The target was a bacterial protein annotated as ammonia monooxygenase, and the binder was a nanobody. The site consisted mostly of loops rich in acidic residues, prolines, glycines and cysteines, with a few neighboring strand residues.

Target sequence: MARAKKAKDGYGRAYVRVDCPGCDGPHMLPVHGESRPNWAFNGYYERPTLSPSILVTYNGKDADTPEGCPSVCHSFVTDGRIQFLDDCTHALRGQTVDLPEIEEHSDEA

Starting nanobody: QVQLVESGGGLVQAGGSLRLSCAASGFTSRNYRMYWYRQAPGKEREWVAAINLYVDVAEYADSVKGRFTISRDNAKNTVYLQMNSLKPEDTAVYYCYVYRFGGYWGQGTQVTVSA

The predicted pose of the binder on its target:
Amino acid sequence: MARAKKAKDGYGRAYVRVDCPGCDGPHMLPVHGESRPNWAFNGYYERPTLSPSILVTYNGKDADTPEGCPSVCHSFVTDGRIQFLDDCTHALRGQTVDLPEIEEHSDEA
Amino acid sequence: QVQLVESGGGLVQAGGSLRLSCAASGFTSRNYRMYWYRQAPGKEREWVAAINLYVDVAEYADSVKGRFTISRDNAKNTVYLQMNSLKPEDTAVYYCYVYRFGGYWGQGTQVTVSA
């Protein structure tokens, strides 16, 4: 079962999505695009490698990001595993775990 | 759609125990974190505890460490908050919260701890 999948945003722009077990957010990564920075992606959805690192910062001004939610999630994704760096503010800081398998909706191919 | 339903609240004397449940339904994919918050009258909502459901690691606010334990049932999409050695200061409406998909709050369950 895959650990990454193709995804699109509300404007139809293409991404590779991985689901982060540390911050509970999907990470949406452009991997080949015409006008924006891209991650290098090995093309293996079952064991993805994406480079460089993924840094997500939650700024805390969002009223829907309550106290105790992660404010920094910083990771490398290699061969279907996610390595969390020490500057993460969540419980998986400094650990490497398998990326979760992505569950599919009934309307996906 | 997504629903979070808290239960298990009630009236208890100081020193007593309660176990709260948060049942989640309507998610189309797994969530990997679940949170407990509480709000006393006239106060801001405050974080109580969180669990990472992927590795079963829990975190607690200092005010509840050693007294409260968060856990989950792997077979049911349910997270628990075991509250021991309850104090009047723990009186609040307790909410579960899931960050994924833009944030969802339960409706809350009242916990009242009498002196």

Numbering runs sequentially along each chain, without an antibody scheme. All structures were modelled, and every effect on binding is a prediction that has not been tested experimentally.

Initially, the nanobody's CDR1 lay against target P21–D24, CDR2 reached A91, L92 and V97–P100, and framework residues covered P66–G68. CDR3 touched both the D19–D24 and P66–C69 loops. Each design added substitutions to the incumbent, the best nanobody so far, and was compared with it.

## Design 1

S29V/R33S/G102A was strongly disfavored by the calculation. No reliable binding pose emerged. In CDR1, R33 had rested against target C23 and D24, while S29 only grazed the target and CDR3's G102 made no lasting contact. Removing a long, positive side chain beside an aspartate was the likeliest cause, though it was not isolated.

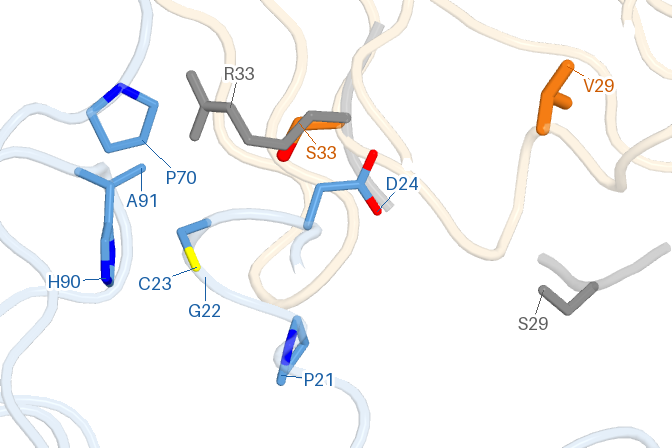
R33S and S29V overlaid on the earlier pose near target P21–D24, with old side chains gray, new ones orange and target residues blue. These views use one predicted model apiece and draw its polar contacts as dashes; the discussion ignores those that don't recur across predictions.

## Design 2

With N31I/Y32F in CDR1, the modelled interface improved, and this design became the incumbent. Binder position 31 still only brushed target D24. F32 kept the tyrosine's contacts with target P21 and P100 and its backbone hydrogen bond to D24, while adding packing against D19, C20 and D24. Dropping the hydroxyl may have let the ring settle closer, although either substitution could have contributed.

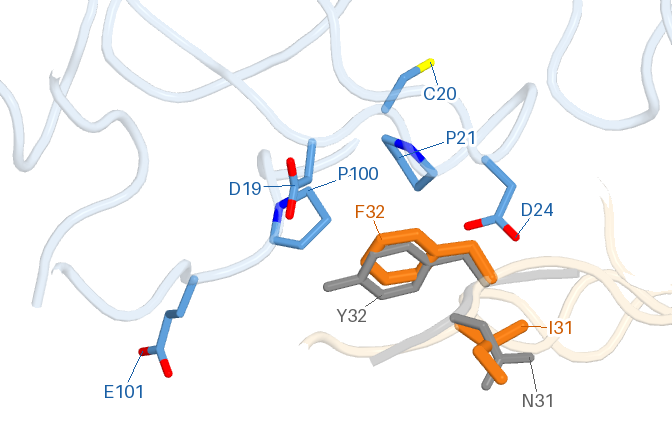
Y32F and N31I with target D19–P21, D24 and P100.

## Design 3

Y54H/Y97F made the modelled interface deteriorate sharply, leaving no dependable pose. CDR2's Y54 had lain against target P21, V97, D98 and P100 and hydrogen-bonded to the D98 backbone. Smaller, more polar histidine probably covered that surface less well. CDR3's Y97, which had touched target C69, lost its hydroxyl too, so the cause remained ambiguous.

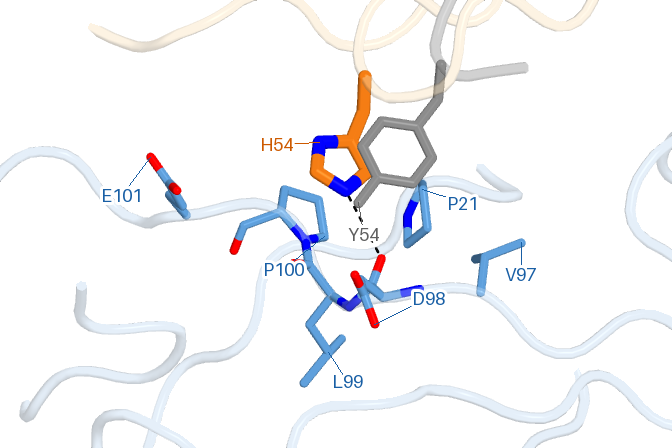
Y54H with target P21 and V97–E101.

## Design 4

The calculation heavily disfavored F32H/V55I. The complex could no longer be placed with confidence. Histidine put a polar ring where binder F32 had met target P21 and P100, plausibly a poor match for prolines. Isoleucine also added bulk in CDR2, where V55 already touched target L92.

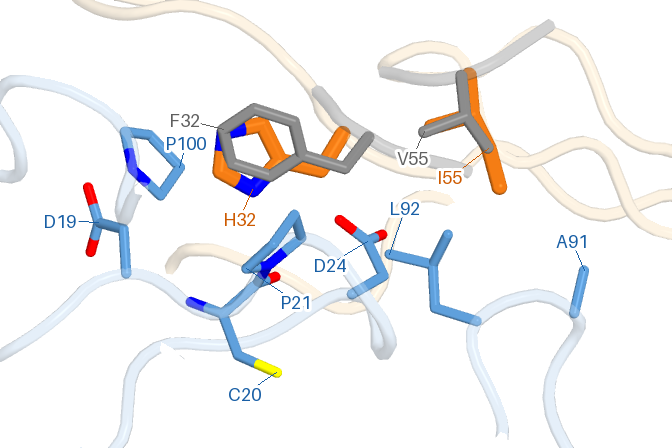
F32H and V55I with target P21, L92 and P100.

## Design 5

V57I/G102E/G103R improved the modelled interface and was carried forward. In CDR3, R103 packed against target D64 and hydrogen-bonded to its backbone, where glycine had made no stable contact. Binder E102 stayed unengaged, and CDR2's I57 touched target A91 as valine had.

Binder R33 also gained a salt bridge to target D24 and hydrogen bonds to the G22 and C23 backbone, while binder T28 and Y99 lost contacts. Better engagement of both acidic loops may explain the gain.

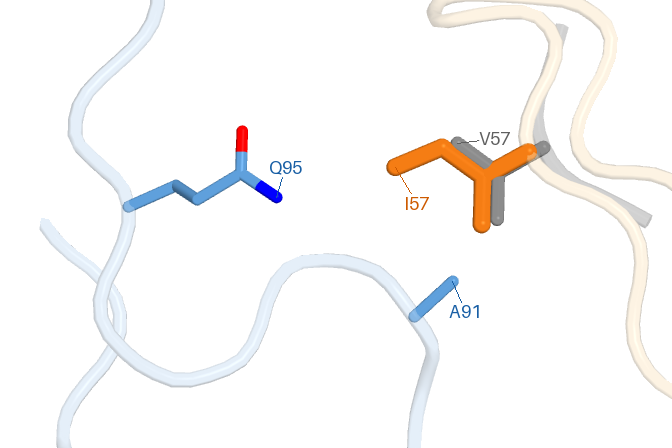
V57I with target A91 and Q95.

## Design 6

I57V/R103S left the modelled interface essentially unchanged, and the incumbent stayed. Binder V57 still touched target A91. S103 lost the packing against target D64 but kept the hydrogen bond to its backbone, while binder T28 regained one to target D107. Neither larger side chain appeared essential in this background.

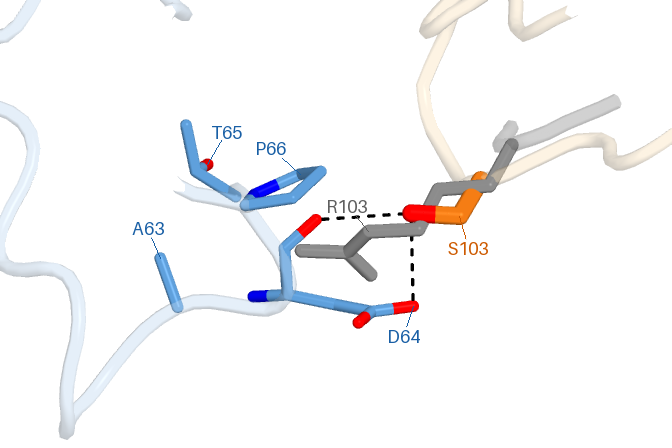
R103S with target A63–P66.

## Design 7

Y54K/Y97L was disfavored by a wide margin. The calculation found no convincing pose. Binder Y54 had covered target P21, V97 and P100, and Y97 had rested on target P66. Aromatic rings offer prolines a broad, flat face, which neither flexible lysine nor branched leucine supplies, and either loss could have mattered.

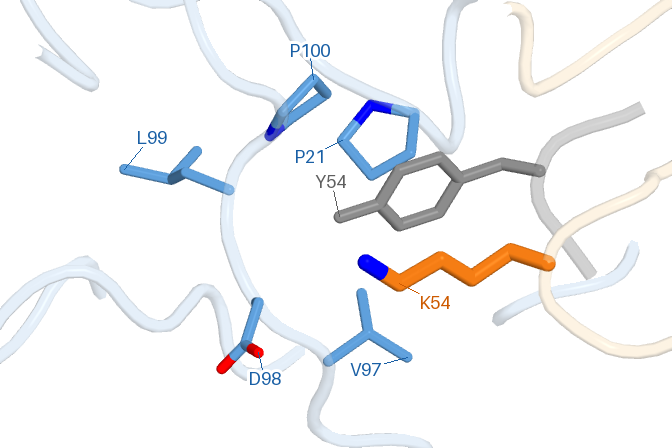
Y54K with target P21 and V97–P100.

## Design 8

After T28S/R33L/Y97R, the modelled interface deteriorated severely. No pose was trustworthy. Leucine could not reproduce binder R33's salt bridge to target D24 or its hydrogen bonds to the G22 and C23 backbone. Arginine replaced the Y97 ring beside target P66 with a charged chain. CDR1's T28S seemed mildest, since serine retained a hydroxyl that might still reach target E108.

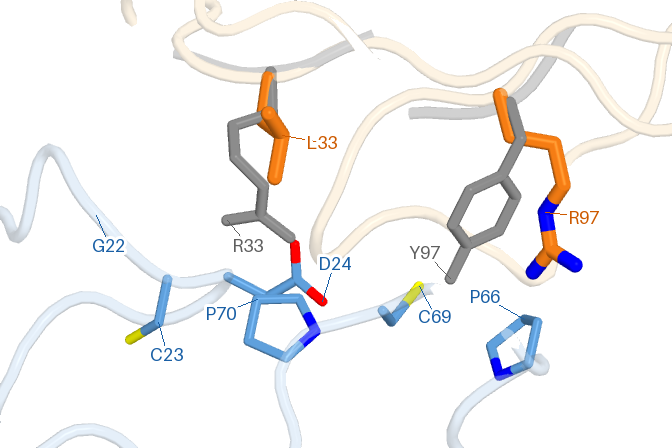
R33L and Y97R overlaid on the earlier pose near target G22–D24, P66 and C69.

## Design 9

The calculation favored Y99V/E102G in CDR3, making it the new incumbent. Binder V99 touched target D24 just as tyrosine had, and position 102 remained unengaged. Binder R33 exchanged a hydrogen bond to target G22 for packing against it. These contacts did not explain the gain, though removing a negative charge near an acidic site, or trimming unneeded bulk, might have helped.

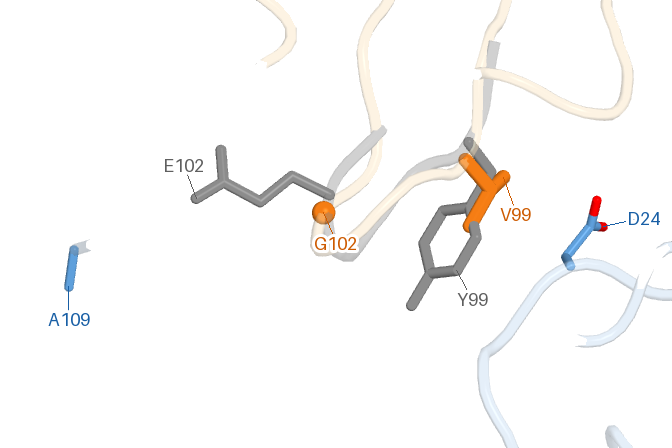
Y99V and E102G with target D24 and A109.

## Design 10

I57A/R100V caused a large deterioration of the modelled interface. CDR3's R100 had formed a salt bridge with target D19, despite lying near the like-charged target R17, whereas valine made no persistent contact. Binder A57 scarcely reached target A91. The pose shifted and binder R33 changed partners, suggesting that one or both lost contacts had held the nanobody in register.

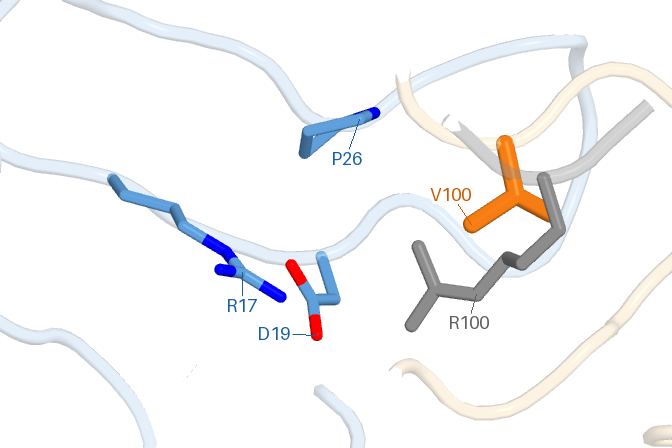
R100V with target R17, D19 and P26.

## Design 11

Y54R/I57H in CDR2 was strongly disfavored, with no credible pose. Binder Y54 and I57 had covered nonpolar target surface at P21, V97, P100 and A91. Both replacements were more polar, and positive charge evidently offered no rescue here despite the nearby target D98.

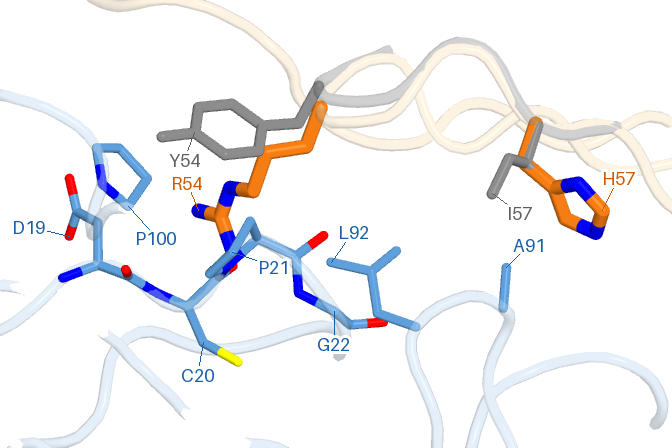
Y54R and I57H overlaid on the earlier pose near target P21, A91, L92 and P100.

## Design 12

The modelled interface deteriorated greatly with Y35T/Y97S. CDR1's Y35 had hydrogen-bonded to target D24 and touched C69, linking two loops, but threonine only skimmed target D64. Binder S97 lost the tyrosine's contacts with target P66 and C69, and framework Y37 lost its hydrogen bond to the target E67 backbone. Both replacements kept a hydroxyl but probably lacked the necessary reach and surface.

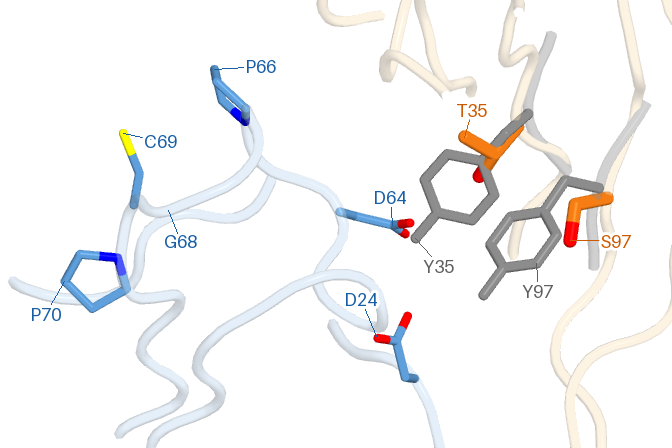
Y35T and Y97S with target D24, D64, P66 and C69.

## Design 13

F32Y/Y54H/R103K was heavily disfavored by the calculation. Binder Y32 kept its packing and added a hydrogen bond to target D19. H54 retained the bond to the target D98 backbone but lost V97. K103 still held target D64 but lacked the salt bridge to D62 that the incumbent's R103 now made. The extra hydrogen bond apparently could not offset these losses.

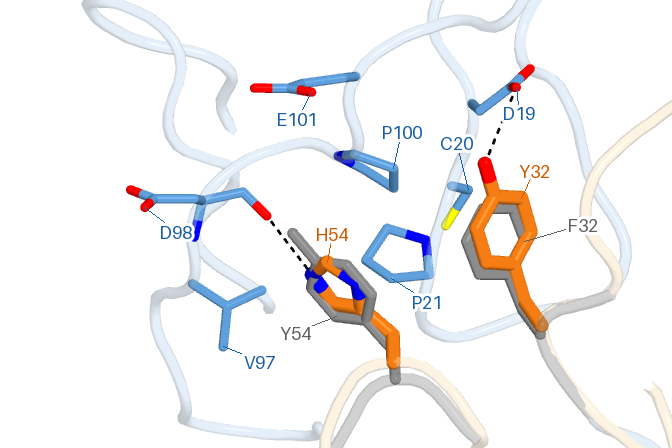
Y54H and F32Y with target D19, P21, V97, D98 and P100.

## Design 14

With F32Y/R103N, the modelled interface deteriorated. Binder Y32 again hydrogen-bonded to target D19, while N103 lost both D62 and D64, unlike the earlier serine, which had kept a bond to D64. Design 13 shared F32Y and preserved more at position 103, yet fared worse, which pointed to Y54H as its main liability.

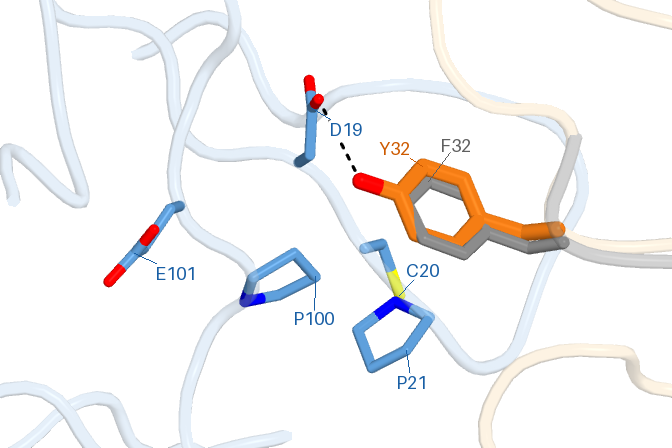
F32Y with target D19–P21 and P100.

## Design 15

The calculation disfavored V99H/F101L/R103K in CDR3. Binder H99 still touched target D24. K103 kept the D62 salt bridge and D64 packing, hydrogen-bonding to target T65 instead of D64. Binder F101 had spanned target R17 and P26, but leucine reached only P26. Losing an aromatic face beside arginine was a plausible cost, though framework W47 also lost contact with target E67.

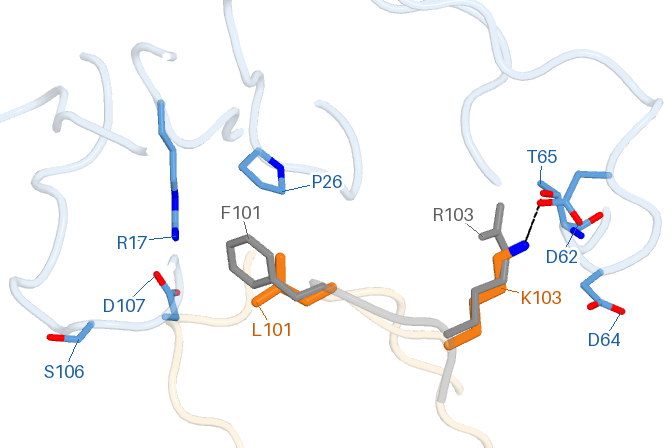
R103K and F101L with target R17, P26, D62, D64 and T65.

## Design 16

F32K/N52V/F101W brought a steep deterioration, and the modelled interface had no reliable pose. Lysine removed the binder's ring from between target P21 and P100. Valine could not replace the hydrogen bond from CDR2's N52 to the target P21 backbone, and tryptophan may have crowded target R17 and P26. Their separate effects were unresolved.

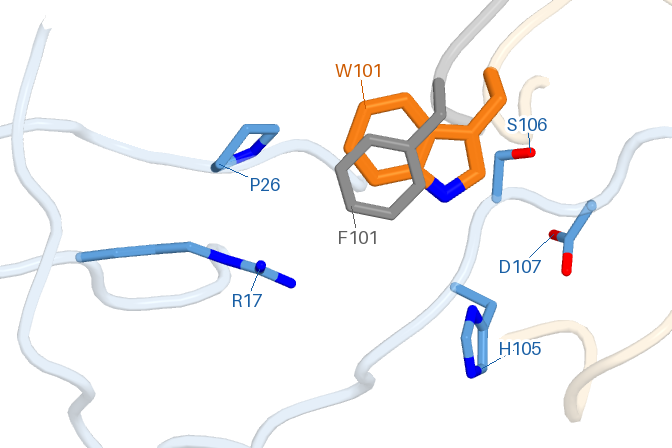
F101W with target R17, P26 and H105–D107.

## Design 17

R33H/Y35L in CDR1 was strongly disfavored. Binder H33 still hydrogen-bonded to target G22 and D24, but lacked arginine's salt bridge and its bonds to the P21 and C23 backbone. L35 kept target C69 and lost D24. Both substitutions thus appeared to loosen the grip on that aspartate.

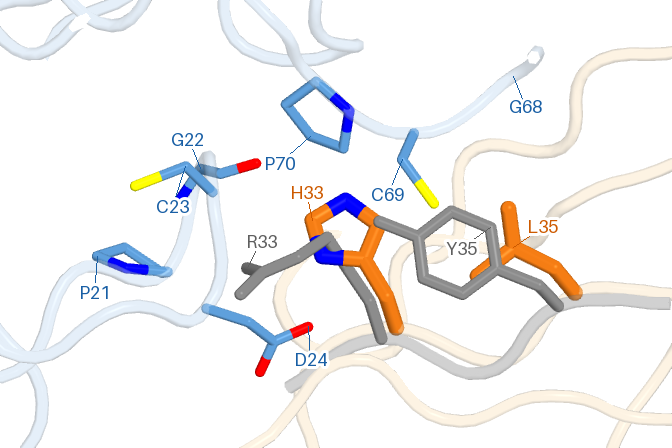
R33H and Y35L with target P21–D24 and C69.

## What the predictions favor

Design 9 was the best overall, carrying N31I/Y32F/V57I/Y99V/G103R. It had a confidently modelled interface and was favored far above the start.

Its sequence: QVQLVESGGGLVQAGGSLRLSCAASGFTSRIFRMYWYRQAPGKEREWVAAINLYVDIAEYADSVKGRFTISRDNAKNTVYLQMNSLKPEDTAVYYCYVVRFGRYWGQGTQVTVSA

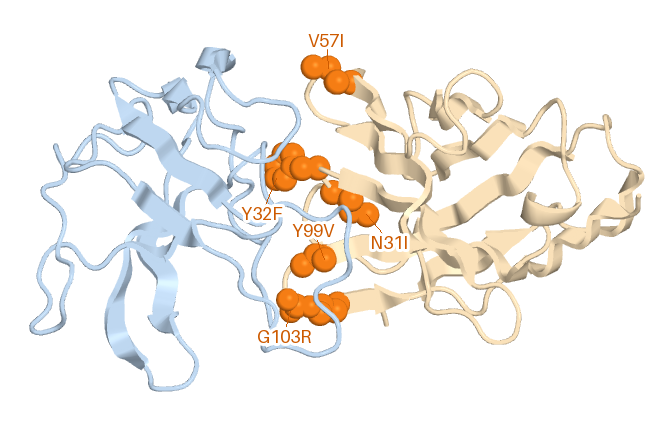
The final complex, with the target pale blue, the binder pale orange and side chains differing from the start as orange spheres.

Because substitutions always came in groups, individual preferences remain inferences. The predictions favor a firm hold on the target's D19–D24 loop: binder R33 pairing with D24 and the loop backbone, Y35 hydrogen-bonding to D24, R100 pairing with D19, and N52 bonding to the P21 backbone.

They also favor aromatic rings against target prolines: binder F32 and Y54 at P21 and P100, Y97 and framework Y37 at P66, and F101 at P26 and R17. Aliphatic residues at binder positions 55 and 57 suit target L92 and A91. Valine suffices at binder position 99 and glycine at 102, while 103 appears best served by a hydrogen-bond donor that reaches target D64, such as arginine.

The changes to avoid are replacing binder R33, Y54 or Y97, which accompanied a large predicted loss every time, shrinking Y35 or R100, and putting histidine or lysine at position 32. Although the site is acidic, the predictions favor positive charge where it meets a specific aspartate, with the proline-rich surfaces left to aromatic rings.